Interviewer: The target is a DUF2845 domain-containing protein: MNLRALLCLPLLLALGNAQASSTLRCNSNLISLDDTTNEVLDKCGEPISRTDLGFKEVVDEYYRRNEVRVEEWVYGPRNGMYQFLRFEGNRLRNIDSKRGN

The starting binder is a nanobody, numbered sequentially along its chain: QVQLQESGGGLVQPGGSLRLSCAASGFTIDTKSMSWVRQAPGEGREWVSYISRGTGSIYYARSVKGRFTIARDNVKNTLYLLMDSLKSDDTAVYYCARSDNHIMAPDYFDHWGQGTQVTVSS

The two are predicted to dock like this:
Amino acid sequence: MNLRALLCLPLLLALGNAQASSTLRCNSNLISLDDTTNEVLDKCGEPISRTDLGFKEVVDEYYRRNEVRVEEWVYGPRNGMYQFLRFEGNRLRNIDSKRGN
Amino acid sequence: QVQLQESGGGLVQPGGSLRLSCAASGFTIDTKSMSWVRQAPGEGREWVSYISRGTGSIYYARSVKGRFTIARDNVKNTLYLLMDSLKSDDTAVYYCARSDNHIMAPDYFDHWGQGTQVTVSS
């Protein structure tokens, strides 16, 4: 009987214009998720900053709790964009972009 | 309007425990990445713990390893920090913060609570 249409704002990607990616091009090279720290250094050079982010809790296939070291590298700016690379262990697990200016 | 409100801080002796709560409004808590960040007097902000949006991958600073637990209750729309084995070094204002992405650095969090004081003293 009482049917009400709710108008929802188009939510989605709001602030910061951050986007996750599976690859990143730098210096005519392509890096991708699962690349090692050394591969990224070889392809992209030194980041402008590196930050220790502690550890991630993981449970292995034997149900044991383990930890993986987490580190964030920042590259840029390029065309006003910064690239945030998160490494877990020595593997690239996430690439996010965010506009700096 | 997005709001984050922390509670549960207080005075506790070394070795004690506290549970901090962060009630969220204006968004559904599992759609955003959530963090606890603390700031001791005269210090910069120290990221403490993070839970990713969606899947809920959990991360901790080394300084709280094995002592703190982050949890998210989607029914109550509330983030928790369970703090055990508290030490004087844990004395700080604890903030709840939100981000749209997976960047874990505090400078890139988009909303912050007002903070709750935790004091650990003998």

Designer: Every structure and effect on binding here comes from a computer model's assessment of the interface, not from measurement.

Interviewer: In the first round, would the binder's p.Tyr59Ala variant be a stronger or a weaker candidate?

Designer: Weaker, the prediction suggests. Tyr59, in the binder's CDR2 loop, rests against target Lys56 and Val70 and hydrogen-bonds to target Glu88. Alanine has neither the ring nor the hydroxyl for that, which may explain the loss, though the variant cannot be placed reliably on the target. Tyrosine stays.

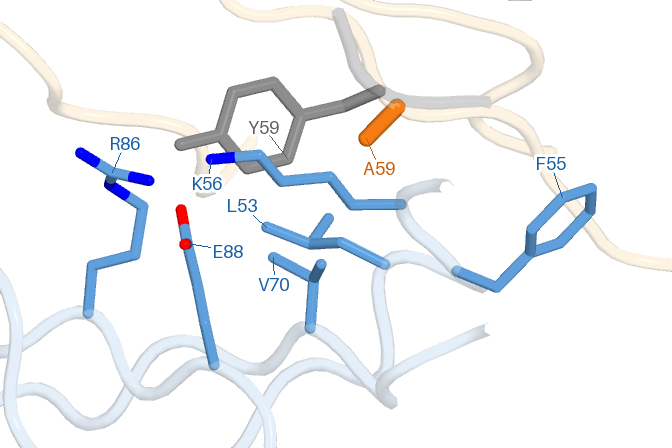
The p.Tyr59Ala site, with the old side chain gray, the new one orange, and target residues including Lys56, Val70 and Glu88 blue. Here and below, any dashes link polar atoms that lie close in one sampled model; the description keeps to bonds found in a majority of the models.

Interviewer: Tell me whether combining p.Tyr59Gln, p.His102Glu and p.Asp110Ile gains or loses affinity.

Designer: It loses a great deal of predicted affinity and is dropped. Besides Tyr59, it alters binder His102 in CDR3, which makes backbone hydrogen bonds with target Arg86 and Asp96, and binder Asp110, which has no consistent contact. The new arrangement is uncertain, and I cannot divide the blame among the substitutions.

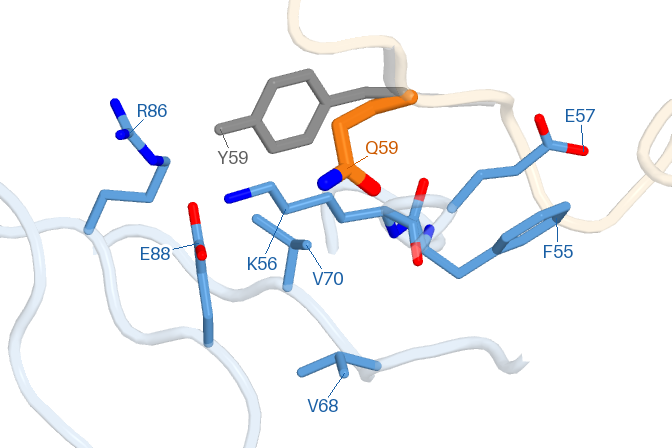
The p.Tyr59Gln site, with the variant overlaid on the earlier design's pose, near target Lys56, Val70 and Glu88.

Interviewer: Does p.Ala105Leu strengthen binding?

Designer: Yes, it strengthens predicted binding. Ala105 in the binder's CDR3 only grazes target Glu72, whereas leucine settles against target Thr51, Glu72 and Phe84. The larger hydrophobic side chain probably covers a patch of the target's strands that alanine leaves exposed. This becomes the best design so far.

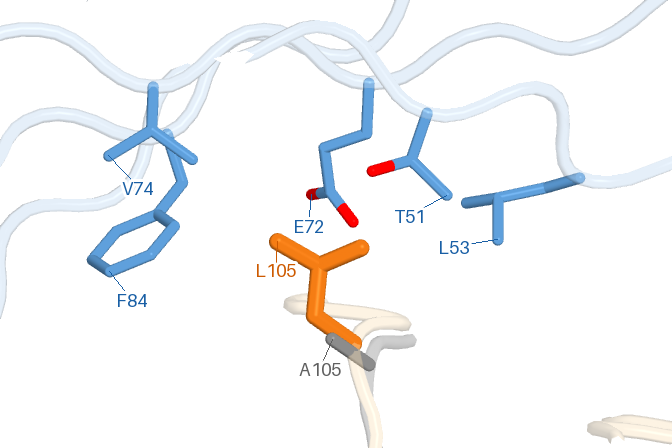
The p.Ala105Leu substitution among target Thr51, Leu53, Glu72, Val74 and Phe84.

Interviewer: Is binding preserved, improved or reduced following p.Ser52Glu?

Designer: Improved, in the model. Binder Ser52 in CDR2 has no stable partner, but glutamate forms a salt bridge with target Arg86, presumably because it brings both reach and negative charge. Binder Met104 also gains contact with that arginine, and binder Leu105 with target Leu53. Glu52 is carried forward with Leu105.

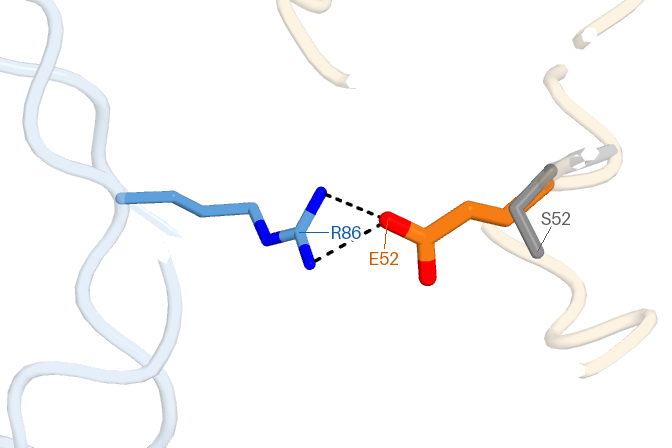
The p.Ser52Glu substitution beside target Arg86.

Interviewer: And p.Glu52Ala: good idea or bad idea for binding?

Designer: Bad idea; predicted binding drops. Alanine gives up the salt bridge to target Arg86, and binder Tyr108 loses contact with target Lys98. Both serine and alanine trail glutamate, which suggests that the charge pairing matters more than simply removing serine. Glu52 stays.

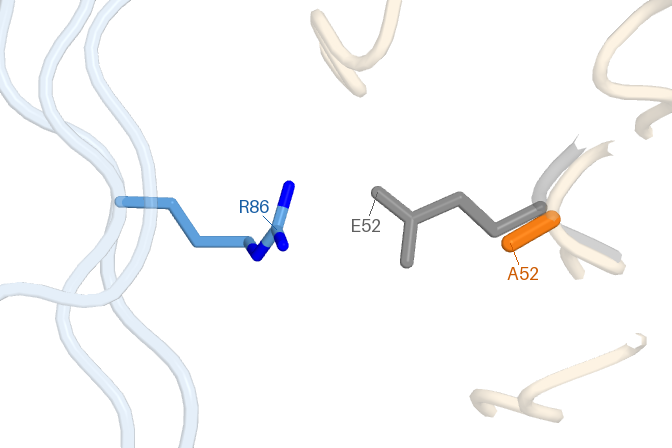
The p.Glu52Ala substitution beside target Arg86.

Interviewer: Would p.Ser57Thr make a stronger or a weaker candidate?

Designer: Weaker, going by the prediction, so serine stays. Either residue at this CDR2 position merely brushes target Lys56, which offers no direct explanation. Elsewhere, binder Met104 gains contact with target Val70, but binder His102 loses its backbone hydrogen bond to target Arg86, and binder Tyr108 parts from target Lys98. The cost may be indirect.

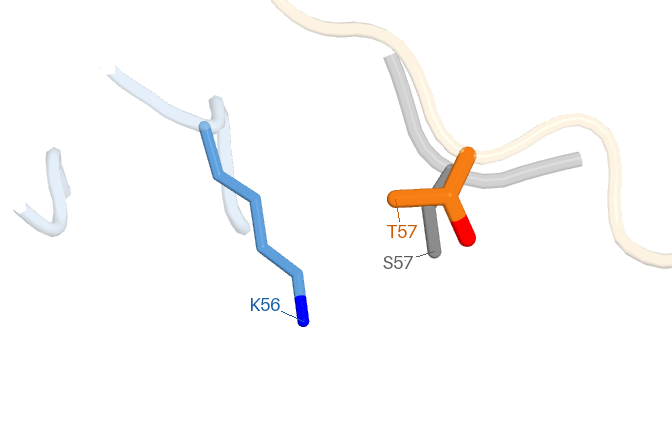
The p.Ser57Thr substitution next to target Lys56.

Interviewer: Tell me whether p.Asp100Ser gains or loses affinity.

Designer: Neither; computed affinity is about the same. Neither aspartate nor serine at this CDR3 position holds a consistent target contact in this round, so there seems little to lose by removing the charge. The best design so far keeps Asp100.

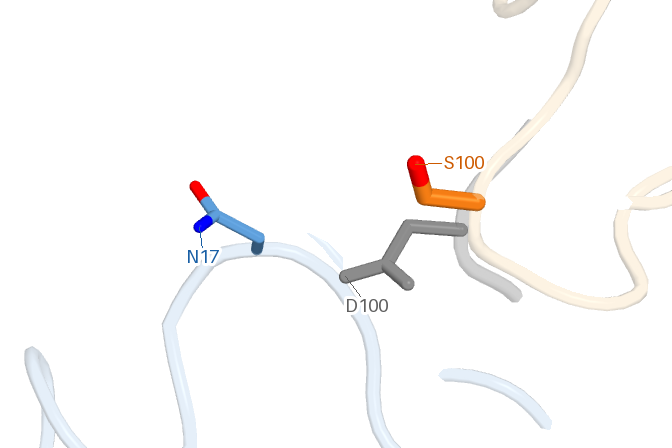
The p.Asp100Ser substitution, shown with target Asn17.

Interviewer: Does p.Met104Val strengthen binding?

Designer: No, predicted binding gets much weaker. Met104 in the binder's CDR3 lies against target Leu53 and Arg86 and makes a backbone hydrogen bond with target Glu72. Valine keeps only the Leu53 contact, and other contacts rearrange, with binder Tyr60 no longer packing against target Phe55. A short, branched side chain probably cannot match methionine's flexible reach. Met104 stays.

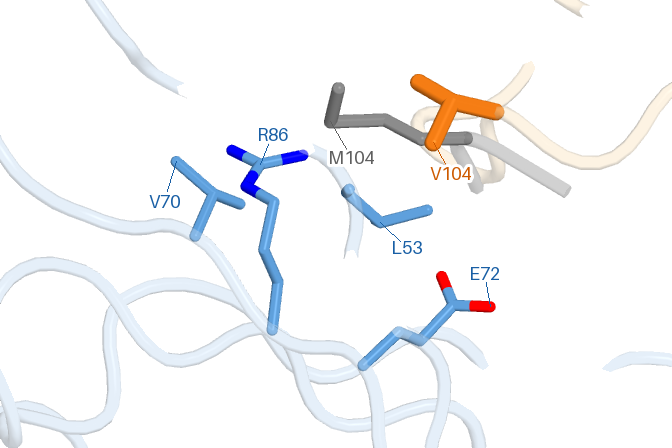
The p.Met104Val substitution among target Leu53, Val70, Glu72 and Arg86.

Interviewer: Is binding preserved, improved or reduced after p.Tyr59Val?

Designer: Reduced, according to the model. Valine touches target Phe55 and Val70 but loses tyrosine's contact with Lys56 and its hydrogen bond to Glu88. The backbone pairing of binder Ile58 with target Glu57 also goes, and new polar contacts elsewhere apparently fail to compensate. Taken with alanine, this suggests that a small hydrophobic group is insufficient, and Tyr59 is retained.

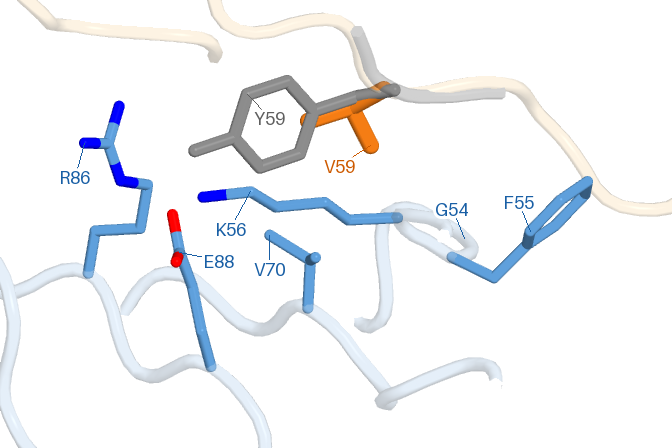
The p.Tyr59Val substitution near target Phe55, Lys56, Val70 and Glu88.

Interviewer: How about p.Ser57Pro, good idea or bad?

Designer: Bad idea; modelled binding falls, and serine stays. Proline sits more closely against target Lys56 than serine does, but binder Leu105 loses contact with target Leu53. Proline and threonine both restrict the backbone more than serine, so this position may need some freedom, though the contacts do not establish that.

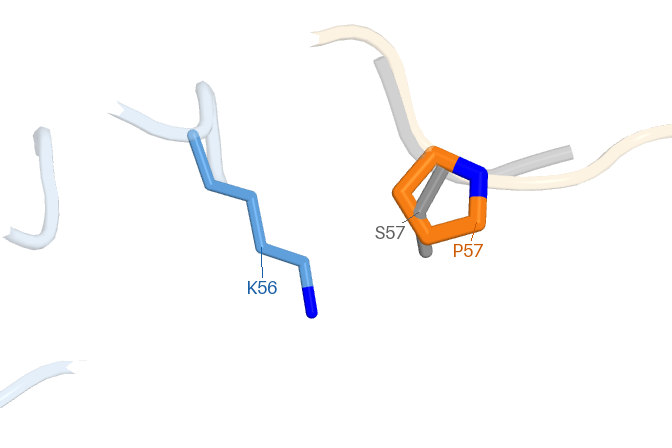
The p.Ser57Pro substitution next to target Lys56.

Interviewer: Would p.Asp30Glu, p.His102Asp and p.Leu105Ala together give a stronger or a weaker candidate?

Designer: Far weaker, by prediction, so none is kept. Binder position 30, in CDR1, has no lasting contact either way. Binder Asp102 keeps the backbone hydrogen bonds but puts a negative charge near target Asp96. Binder Ala105 gives up leucine's packing and only skims target Glu72. Repulsion and lost packing could both contribute, but this round cannot separate them.

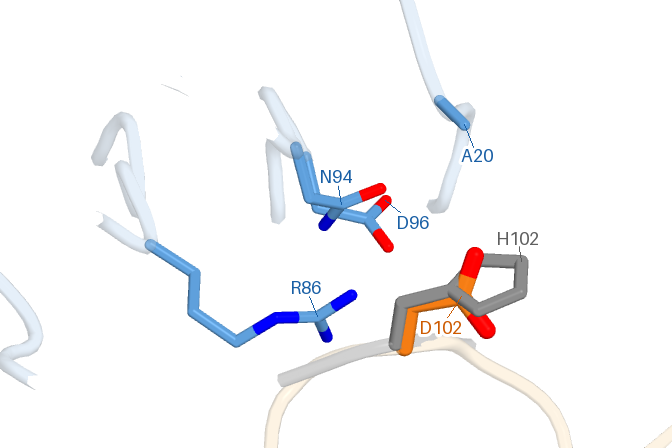
The p.His102Asp substitution near target Arg86, Asn94 and Asp96.

Interviewer: Tell me whether p.His102Ser gains or loses affinity.

Designer: Neither; predicted affinity is essentially unchanged. Serine loses histidine's contact with target Asn94 but preserves the backbone hydrogen bonds to target Arg86 and Asp96. The position seems to work mainly through its backbone, so a small neutral side chain can serve. The best design so far still has His102.

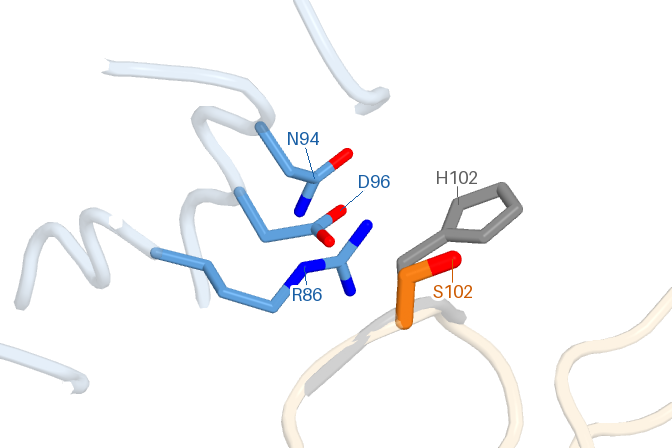
The p.His102Ser substitution with target Arg86, Asn94 and Asp96.

Interviewer: Does p.Leu105Ala on its own strengthen binding?

Designer: No, binding is predicted to weaken. Leucine's contacts with target Thr51, Leu53, Glu72 and Phe84 shrink to a light touch on Glu72, and binder Met104 comes away from target Arg86. The drop is smaller than when p.Asp30Glu and p.His102Asp accompany it, suggesting that one or both add a cost. Leu105 stays.

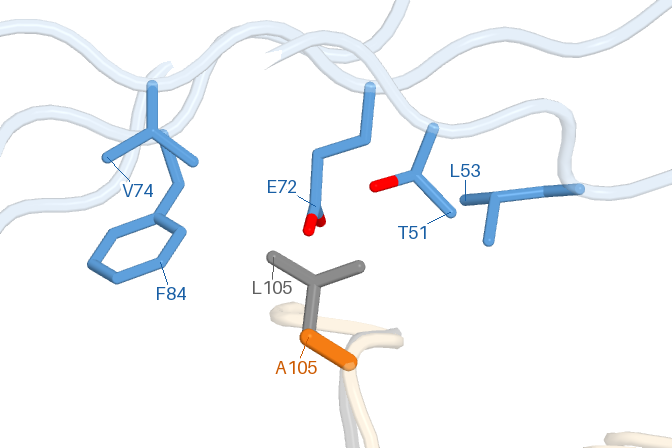
The p.Leu105Ala substitution among target Thr51, Leu53, Glu72 and Phe84.

Interviewer: Is binding preserved, improved or reduced with p.Glu52Asp, p.Tyr59Leu and p.Met104Tyr?

Designer: Greatly reduced in the prediction, and the set is discarded. No dependable arrangement emerges, so I can only reason from the old contacts. Aspartate may be too short to reach target Arg86, leucine has no hydroxyl for target Glu88, and tyrosine may fit poorly where methionine meets target Leu53. Any of these could be responsible.

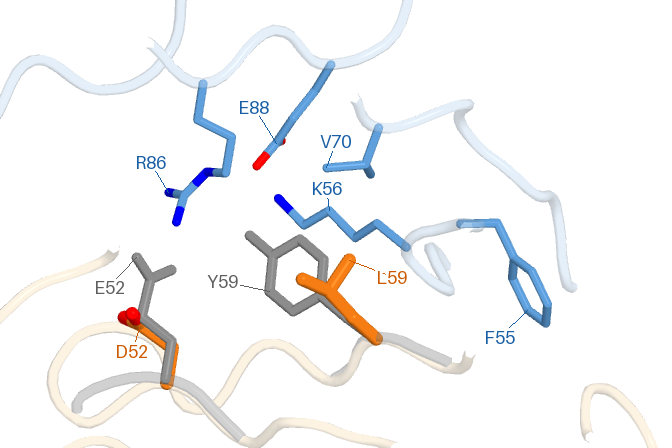
The p.Tyr59Leu and p.Glu52Asp sites, with the variant overlaid on the earlier design's pose, near target Lys56, Val70, Arg86 and Glu88.

Interviewer: Take p.Ile58Leu, p.Asn101Thr and p.Tyr108Thr together: good idea or bad?

Designer: Good idea; predicted affinity rises, making this the best design so far. In CDR2, binder Leu58 keeps the backbone pairing with target Glu57. In CDR3, Thr101 grazes target Asp96, where asparagine also grazes Lys98, and Thr108 meets target Phe84 and Lys98 as tyrosine does. Binder Leu105 gains a backbone hydrogen bond to target Glu72, so the loop may sit better, but no single substitution can take the credit.

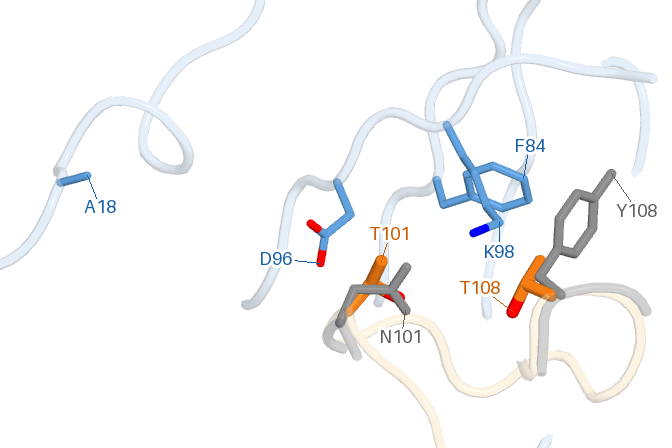
The p.Tyr108Thr and p.Asn101Thr substitutions near target Phe84, Asp96 and Lys98.

Interviewer: Would the p.Ser57His variant be stronger or weaker?

Designer: Neither; it seems equivalent in the model, so Ser57 remains. Histidine lies against target Lys56 and hydrogen-bonds to it, where serine hardly reaches it. Added contacts need not bring a net gain, perhaps because stripping water from polar groups and holding a flexible lysine still both carry a cost.

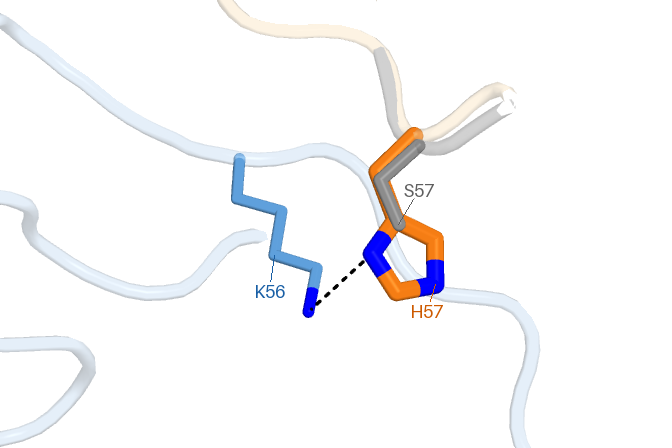
The p.Ser57His substitution next to target Lys56.

Interviewer: Does p.Ile103Met strengthen binding?

Designer: No, computed binding gets weaker. Both side chains at this CDR3 position contact target Phe84, Asp96 and Lys98. With methionine, however, binder His102 loses its backbone hydrogen bond to target Asp96, and binder Leu105 loses both its contact with target Leu53 and its backbone bond to target Glu72. The stiffer isoleucine may brace its neighbours, and it stays.

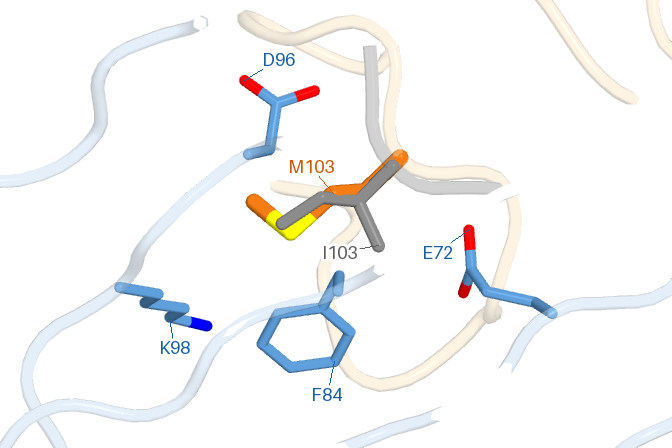
The p.Ile103Met substitution among target Glu72, Phe84, Asp96 and Lys98.

Interviewer: Which design is best overall?

Designer: The one carrying p.Ser52Glu, p.Ile58Leu, p.Asn101Thr, p.Ala105Leu and p.Tyr108Thr. It is predicted to bind far better than the starting nanobody, and its interface is modelled with confidence.

Its sequence is: QVQLQESGGGLVQPGGSLRLSCAASGFTIDTKSMSWVRQAPGEGREWVSYIERGTGSLYYARSVKGRFTIARDNVKNTLYLLMDSLKSDDTAVYYCARSDTHIMLPDTFDHWGQGTQVTVSS

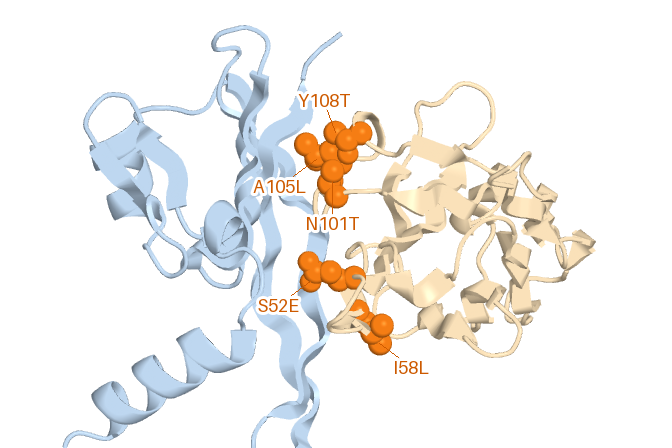
The whole final complex, with the target pale blue, the binder pale orange, and side chains that differ from the start as orange spheres.

Interviewer: So what does this target want from a binder?

Designer: The predictions favor a hydrophobic stretch of CDR3 laid across the target's strands. That means branched Ile103 against target Phe84, long, flexible Met104 against target Leu53, Val70 and Arg86, and Leu105 covering target Thr51, Leu53, Glu72 and Phe84. Backbone hydrogen bonds appear to secure this stretch, including those at binder position 102, where histidine or serine serves.

In CDR2, they favor Glu52 paired with target Arg86, and Tyr59 with its ring for packing and its hydroxyl for target Glu88. On either side of that tyrosine, binder Leu58 and Tyr60 pair backbone to backbone with target Glu57 and Phe55. The final model also has binder Trp47 against target Leu53, and salt bridges from binder Arg62 and Lys65 to target Asp52 and Glu67, though no round tests these framework positions.

The predictions argue against shrinking binder positions 52, 59, 104 or 105, against methionine at 103, and against threonine or proline at 57. An acidic residue at binder position 102, close to target Asp96, also looks risky, although that evidence comes only from combined substitutions.